# Design review: a nanobody against the nitrite reductase small subunit

The target is the small subunit of nitrite reductase [NAD(P)H] from Pseudomonadota.

Target sequence: MMTGDWLDIGSVDQITPGNARTLPVLGGEEIAIFRTTSGDFHALVNRCPHKHGPLSQGIVHGGVVTCPLHNWNISLKTGEALGEDKGCVPVIPLKVDAGRIFLLRDAVIGKRAA

Starting nanobody, numbered sequentially along the chain: ELQLVESGGGLVQAGGSLTVSCAASGFTYDFLVSGWSRQAPGKERELVAYIDLDGNTDYEDTVKGRFTISRDNAKNTLYLQMNSLKPEDTAMYYCARQDRDDWNKIYWGQGTQVTVSG

Co-folded model of the target and the binder:
């Protein structure tokens, strides 16, 4: 664990299995944080590769979220569109420790020097 | 609802210093990230400094070494100390604070104008 690189963003209990929450990013795109039906956590930029639909509003099933606008299936682990669709959404490193959710510090801040 | 109020802006000569403040209303909050952004006329708003929950700071390259962000958690107040001010620092300065425990919302102030002459 790299101390100082991770920020505690809240309790695992804030997201029920099969659901998602959005985290605003100062100066950047918001993050979608998913809890799968099996209880695993994943984080993606909240922007479907196709037409930028909010992935946080999609249907979570297994390790996949189905985009609400055009039903693209996005891997929560890799951020890649599945099947015949093309595209990728950035995956945000996430860990869970002692009932708390952590994201990398740089992902929570939107430093826009350029 | 959290309210953020900036103060301390004004007119200052090039080479001078100014401190802007951002007071948050209500009880003490557990802020995940706090920052200062600025917007000059005709330009997009840019993040110039931030401080996170653990006290780590970072700065936009053109202000590094001249600006210092700090906070007083007991007073729910965020500060930006600006030294060696230049005309290109002229902008409306906005405070942003993100509450960790209330759906992690980002709140923005109305801004305080800093004008650097000379």
């Amino acid at each position: 664990m790299m101390t100082g690189d991770w920020l505690d963003i809240g309790s695992v209990d804030q997201i029920t299995p099969g659901n998602a929450r959005t985290l605003p990013v100062l100066g950047g795109e918001e993050i979608a944080i998913f809890r799968t039906t099996s209880g695993d956590f994943h984080a993606l930029v909240n922007r479907c590769p196709h037409k930028h639909g909010p992935l946080s509003q999609g249907i979570v099933h297994g390790g996949v979220v189905t985009c609400p606008l055009h039903n693209w299936n996005i891997s929560l682990k890799t951020g890649e569109a599945l099947g015949e669709d093309k595209g990728c959404v950035p995956v945000i490193p996430l860990k869970v420790d002692a009932g708390r959710i952590f994201l990398l510090r740089d992902a929570v801040i939107g430093k826009r020097a350029a | 609802e959290l309210q953020l109020v900036e103060s301390g802006g004004g007119l200052v000569q090039a080479g001078g210093s100014l401190t802007v403040s951002c007071a948050a209303s209500g009880f003490t909050y557990d802020f995940l990230v706090s920052g200062w952004s600025r917007q000059a006329p005709g330009k997009e708003r840019e993040l110039v400094a931030y401080i996170d929950l653990d006290g780590n700071t970072d700065y936009e390259d053109t202000v590094k070494g001249r600006f210092t962000i700090s906070r007083d958690n007991a007073k729910n107040t965020l500060y930006l100390q600006m030294n060696s001010l230049k005309p290109e620092d002229t902008a409306m300065y906005y405070c942003a604070r993100q509450d960790r425990d209330d759906w992690n919302k980002i709140y923005w102030g109305q801004g305080t104008q800093v004008t650097v002459s000379g």

All structures and mutation effects described here come from computational prediction, and none has been measured.

1. Carrying V33L/D58K, the binder is predicted to be greatly impaired in binding relative to the starting design. Originally, V33 in CDR1 rests against target I109, and D58 in CDR2 forms a salt bridge with target K111. The variant cannot be placed reliably on the target. Lysine probably turns an attraction into a repulsion, and leucine may crowd I109, but the two effects cannot be separated. The starting sequence remains the working design.

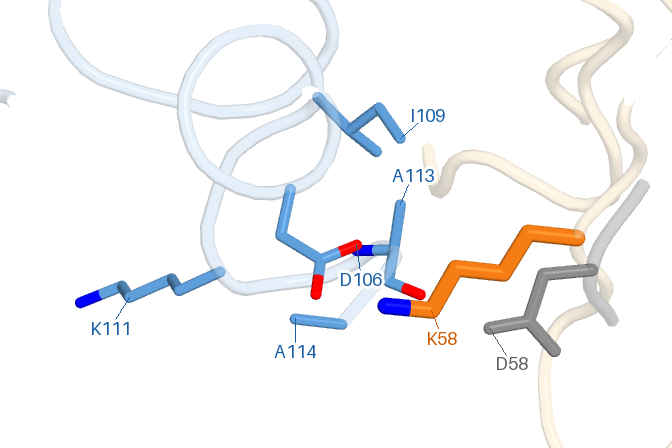
D58K is shown with the old side chain in gray, the new one in orange and target residues, including D106, I109 and K111, in blue. The close-ups each come from a single predicted structure, whose polar contacts are dashed; a bond that most other predictions lack is treated as absent in the text.

2. All told, the L32D/Y59R variant is expected to bind more weakly than the working design. L32 in CDR1 lies against the hydrophobic target residues L7, I9 and V108, whereas aspartate finds no lasting partner. CDR2 position 59 has none before or after. The binder shifts, and its R100 loses a salt bridge to target D8. A charge facing a nonpolar patch is the likelier cause, though it is not tested alone. Neither mutation is kept.

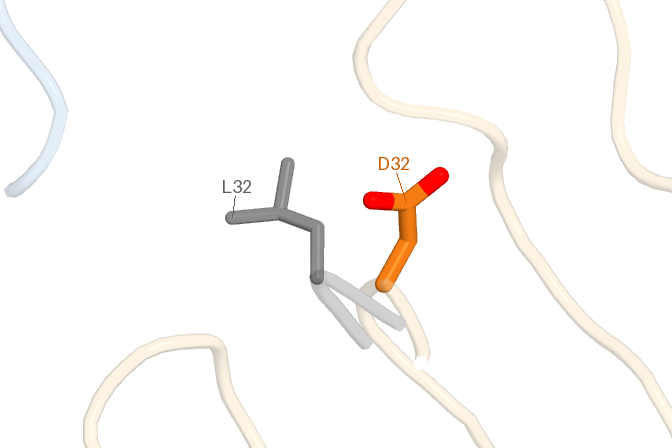
L32D is shown with the old binder overlaid on the new pose and no target residue near enough to draw.

3. Variant D52W is predicted to be affinity-lowering and is set aside. D52 in CDR2 touches target L7 and pairs with the charge of target R105. Tryptophan instead meets target I109, in a shifted pose that pulls binder L32 off target I9 and V108. New contacts form around target L26, but apparently do not repay the lost salt bridge and disturbed packing.

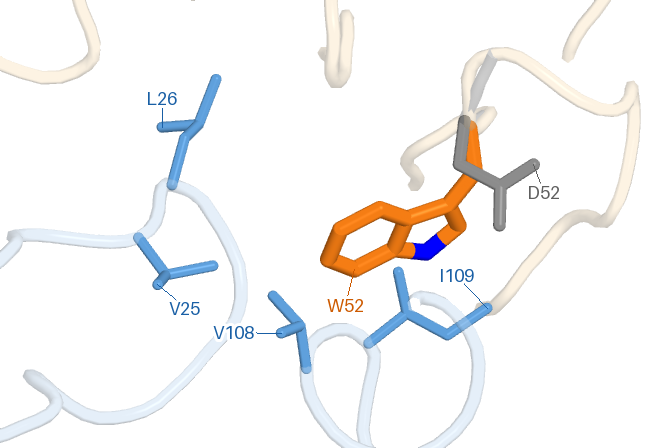
D52W is shown near target V25, L26, V108 and I109, with the old binder overlaid on the new pose.

4. On this prediction, D54Y/Q98P would make binding much weaker. In the working design, D54 in CDR2 only grazes target W6 and L7, while Q98 in CDR3 hydrogen-bonds to the backbone of target P24. The variant gives no trustworthy complex to inspect. Proline could distort CDR3 by restricting its backbone, or tyrosine could be too bulky for its site. Both are dropped.

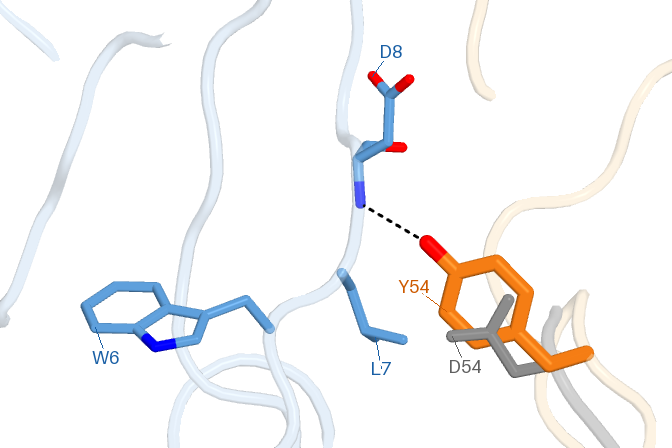
D54Y is shown beside target W6, L7 and D8.

5. With G35I, the binder is modelled as impaired in binding, so glycine stays. This CDR1 glycine scarcely reaches target L26. Isoleucine makes real contact with it, but binder L47 in the framework and A96 in CDR3 lose theirs. The added bulk seems to displace existing packing around the target leucine, so a new hydrophobic contact need not be a net gain.

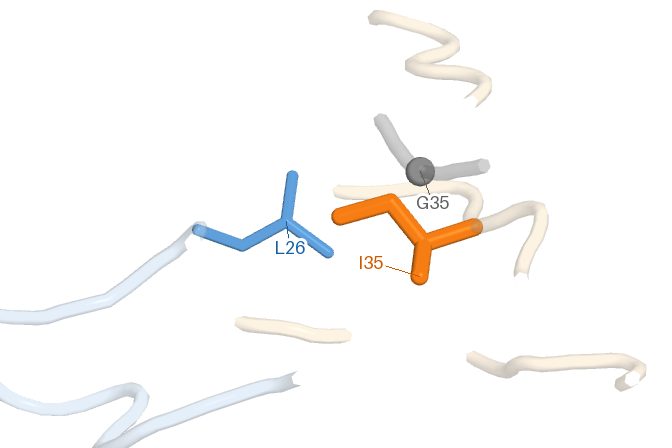
G35I is shown beside target L26.

6. Overall, the I106R variant is predicted to bind far more weakly and is discarded. I106 in CDR3 covers target P24, V25 and L26, a nonpolar stretch. With arginine, no dependable binding arrangement emerges. A reasonable inference is that this surface cannot compensate a long, charged side chain for the water it must shed.

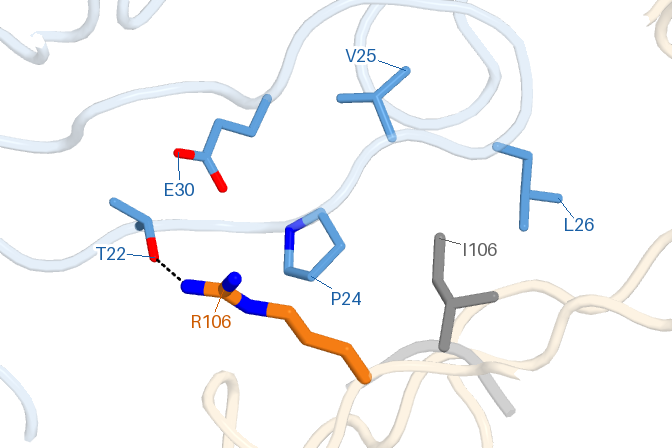
I106R is shown with target T22, P24, V25, L26 and E30.

7. Variant I106L is computed to be affinity-enhancing and becomes the working design. Leucine keeps target P24 and L26 but gives up V25. Elsewhere in CDR3, W103 gains contact with target G10 and a hydrogen bond to the target T22 backbone, and N104 bonds to the target I9 backbone. Binder A96 and R100 lose packing with target L26 and I9, respectively. The differently branched side chain may let the loop settle into these hydrogen bonds while keeping the site nonpolar.

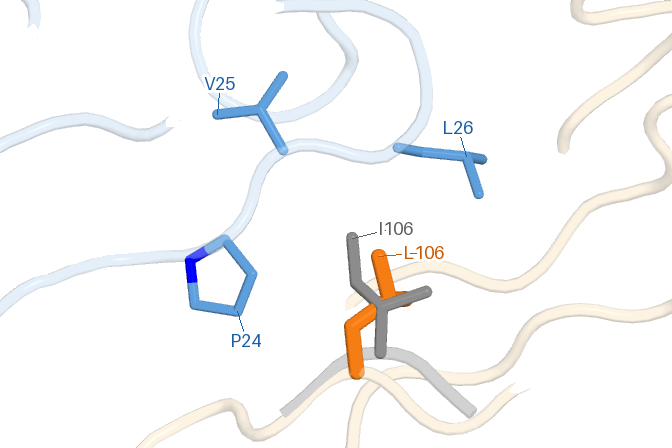
I106L is shown against target P24, V25 and L26.

8. By this prediction, N56Y/D101S would make binding stronger, and both mutations join the working design. CDR2 position 56 contacts target R105 before and after, but a tyrosine ring offers the arginine a broader face and possibly a cation–π interaction. CDR3 position 101 has no persistent target contact in either form, although its neighbour R100 regains target I9 and binder W103 leaves target G10. Serine could act through loop shape or charge, so the credit belongs to the pair.

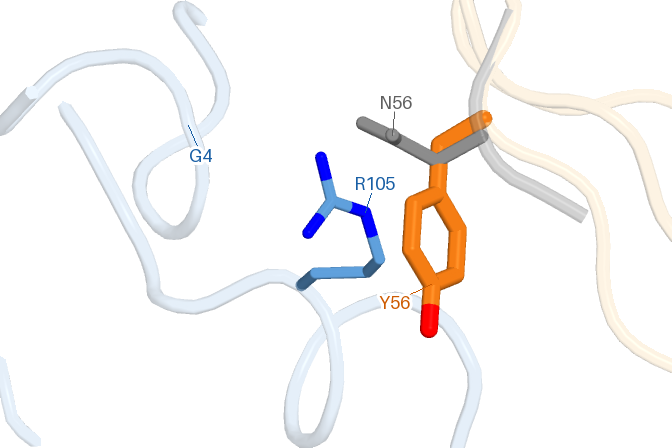
N56Y is shown with target G4 and R105.

9. Carrying R100K, the binder is expected to bind less well than the working design, which keeps arginine. Binder R100 in CDR3 forms a salt bridge with target D8, hydrogen-bonds to its backbone and leans on target I9, despite the like charge of the target's own R100 nearby. Lysine preserves both polar interactions but loses the I9 contact. Positive charge alone appears insufficient here.

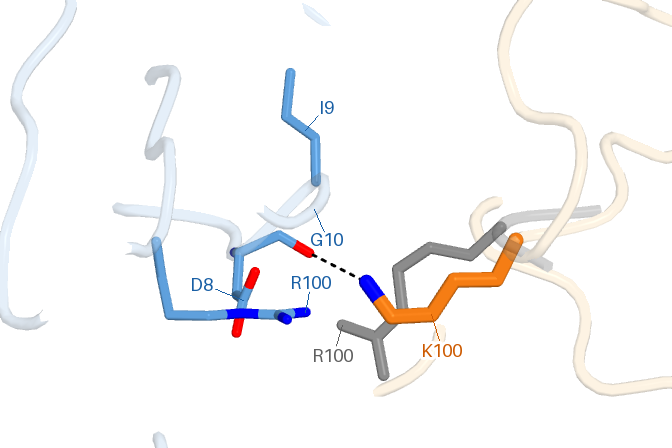
Binder R100K is shown with target D8, I9, G10 and R100.

10. In sum, the R100N variant binds more weakly in the prediction and is not adopted. Short, neutral asparagine holds none of arginine's contacts with target D8 and I9. Binder L32 also leaves target I9 and V108, and binder D52 leaves target L7, while framework L47 picks up target G27. The arginine may therefore help seat the other loops.

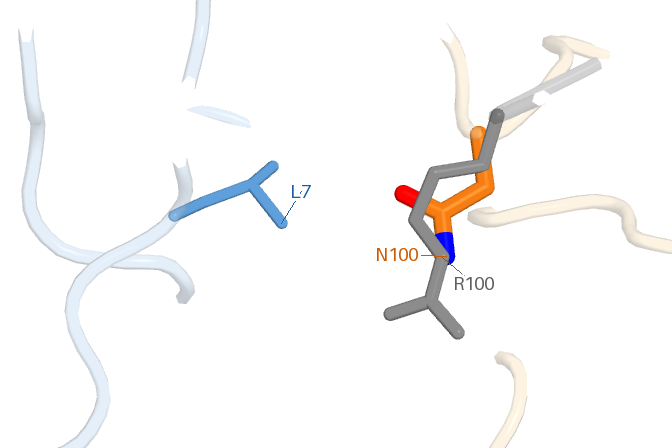
Binder R100N is shown near target L7, with the old binder overlaid on the new pose.

11. Variant L53I is modelled as roughly affinity-preserving. Leucine at this CDR2 position brushes target D8, and isoleucine brushes target L7. Exchanging similar side chains at so light a contact plausibly changes little. The working design retains leucine.

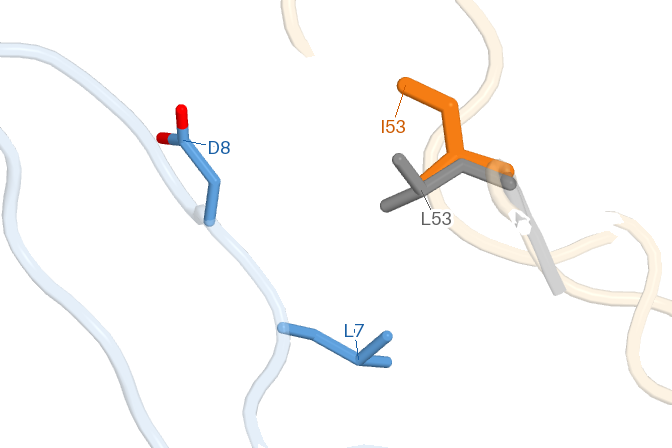
L53I is shown beside target L7 and D8.

12. On this prediction, L32I/N104E would weaken binding, and neither is carried forward. Isoleucine at binder position 32 retains target I9 but loses L7 and V108. Binder N104 bonds to the target I9 backbone and touches L23; glutamate trades these for a salt bridge with target R21 and a bond to the T22 backbone. Binder W103 adds contacts with target Q14 and T22. The new interactions seem worth less than the old ones, though either mutation could be responsible.

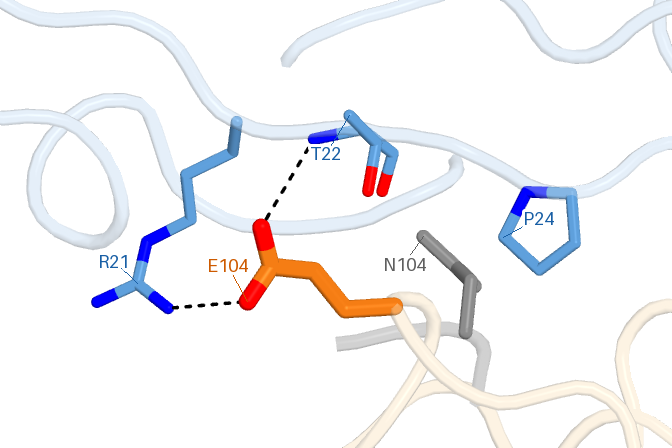
N104E is shown with target R21, T22 and P24, with the old binder overlaid on the new pose.

13. With Q98I, the binder is improved in predicted binding, and the mutation enters the working design. Glutamine's hydrogen bond to the target P24 backbone gives way to nonpolar contact with target P24 and L26. Binder A96 returns to L26, while binder L106 leaves it and binder L32 leaves target L7. A proline and leucine surface apparently suits a branched hydrocarbon better than an amide. Losing this hydrogen bond is thus unlikely, by itself, to explain the D54Y/Q98P result.

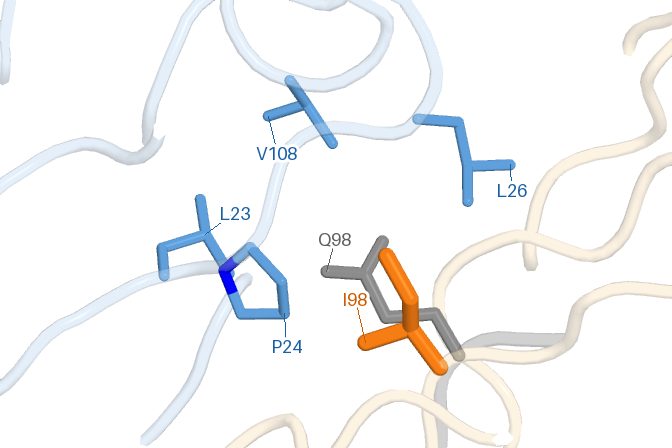
Q98I is shown with target L23, P24, L26 and V108.

14. All told, the R100K variant of this updated working design is again expected to bind more weakly. This time lysine keeps the salt bridge and backbone bond with target D8 and also reaches target I9, so the contacts do not explain the deficit. Arginine's flat guanidinium group may offer better geometry in both backgrounds, and it stays.

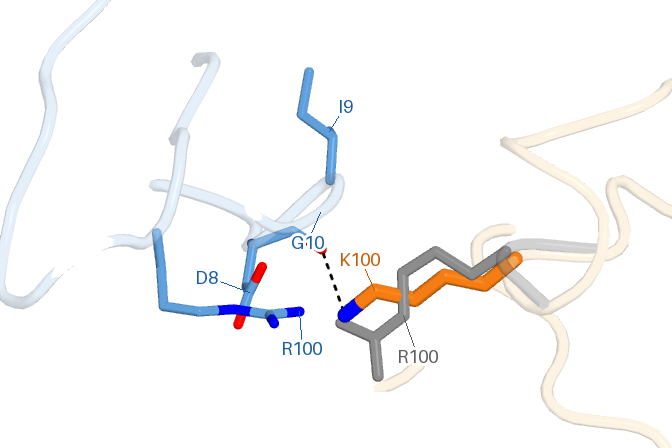
Binder R100K is shown among target D8, I9, G10 and R100.

15. Variant D54L/R100M is predicted to be strongly affinity-lowering and is rejected. Leucine in CDR2 turns a glancing contact into packing against target L7, but methionine only skims target D8 and cannot replace arginine's polar bonds. Binder W103 loses target I9 and, along with N104, bonds to target R21. The bridge from binder D58 to target K111 also breaks. The other substitutions at binder position 100 point to R100M, although D54L may contribute.

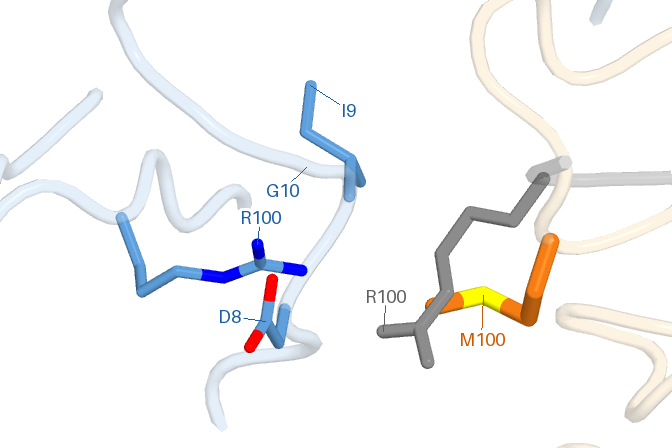
Binder R100M is shown with target D8, I9, G10 and R100.

16. As modelled, N104S would make binding weaker, so asparagine remains. Serine hydrogen-bonds to target R21 in place of asparagine's contacts with the target I9 backbone and L23. CDR3 contacts rearrange: D102 pairs with target R21 and W103 bonds to target I9 and Q14, but A96 and I98 come off target L26. Binder D58 loses target K111 too. Asparagine's reach may hold the loop in a position that serves the rest of the interface.

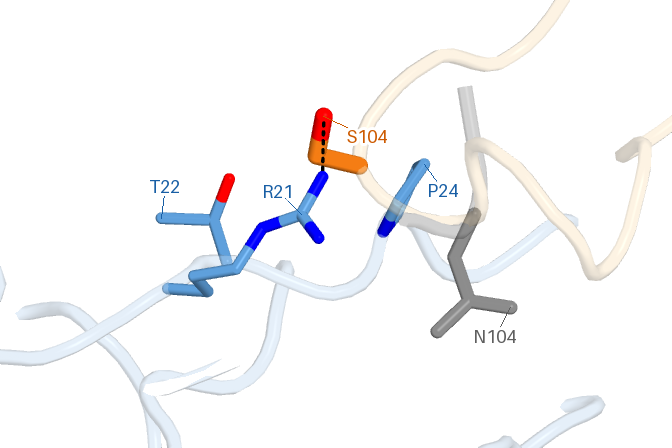
N104S is shown with target R21, T22 and P24, with the old binder overlaid on the new pose.

17. Carrying R100S, the binder is computed to be severely impaired relative to the working design, which is left unchanged. Serine makes no sustained target contact, presumably being too short to reach target D8 and I9. Binder L32 regains target L7 but loses V108, while binder A96 and W103 lose target L26 and I15, respectively. As with asparagine, the losses spread well beyond the mutated position.

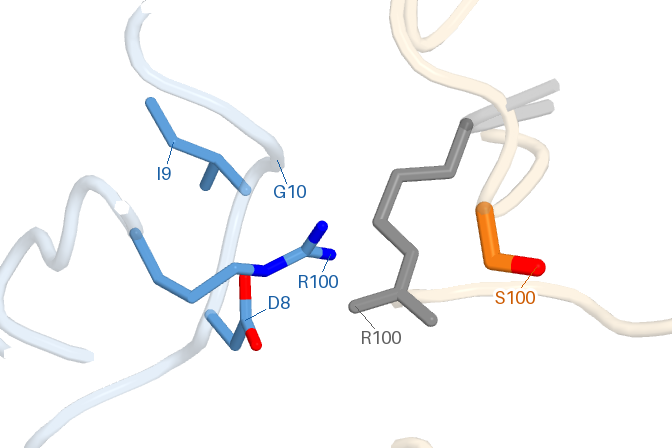
Binder R100S is shown with target D8, I9, G10 and R100.

The best design overall carries N56Y/Q98I/D101S/I106L. It is predicted to bind far better than the starting nanobody, and its interface is modelled with confidence.

Final sequence: ELQLVESGGGLVQAGGSLTVSCAASGFTYDFLVSGWSRQAPGKERELVAYIDLDGYTDYEDTVKGRFTISRDNAKNTLYLQMNSLKPEDTAMYYCARIDRSDWNKLYWGQGTQVTVSG

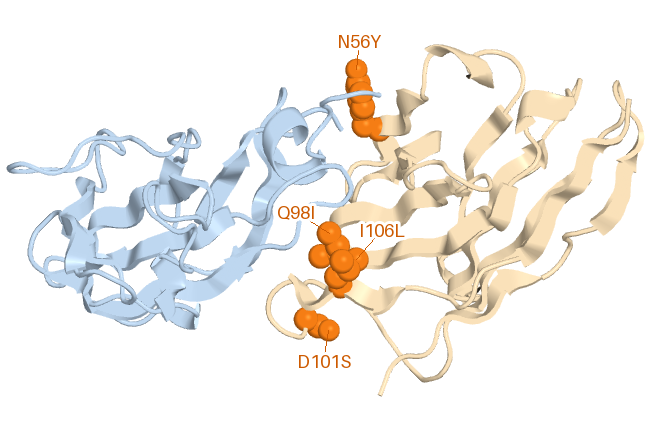
The final complex is shown with the target in pale blue, the binder in pale orange and the side chains that differ from the start as orange spheres.

The predictions favor a binder whose CDR3 grips the target strand at D8 and I9. Binder position 100 calls for arginine: lysine, asparagine and serine all fall short, as does methionine in a double mutant. Asparagine is preferred at 104, where it bonds to the target I9 backbone. Beside it, W103 contacts target I9, Q14, I15, R21 and I33 and bonds to the T22 backbone, though no mutation tests its importance.

Around target P24 and L26, the predictions favor medium-sized aliphatic side chains, with isoleucine at binder position 98 and leucine at 106, supported by L47 and A96 and given room by G35. Binder L32, V33 and Y50 cover the other nonpolar surface, formed by target I9, V108 and I109. Target R105 and K111 are matched by aspartates at binder positions 52 and 58. Binder Y56 also lies against R105, with a benefit seen only together with S101.

The changes to avoid, on these predictions, are charge at binder position 106, bulky replacements at 35 or 52, and loss of R100 or N104. Charge at 32, lysine at 58 and proline at 98 are also suspect, though each appears only in a double mutant. New contacts deserve caution when they cost established ones: every variant that adds a polar bond to target R21 gives up contacts elsewhere and is predicted to bind more weakly.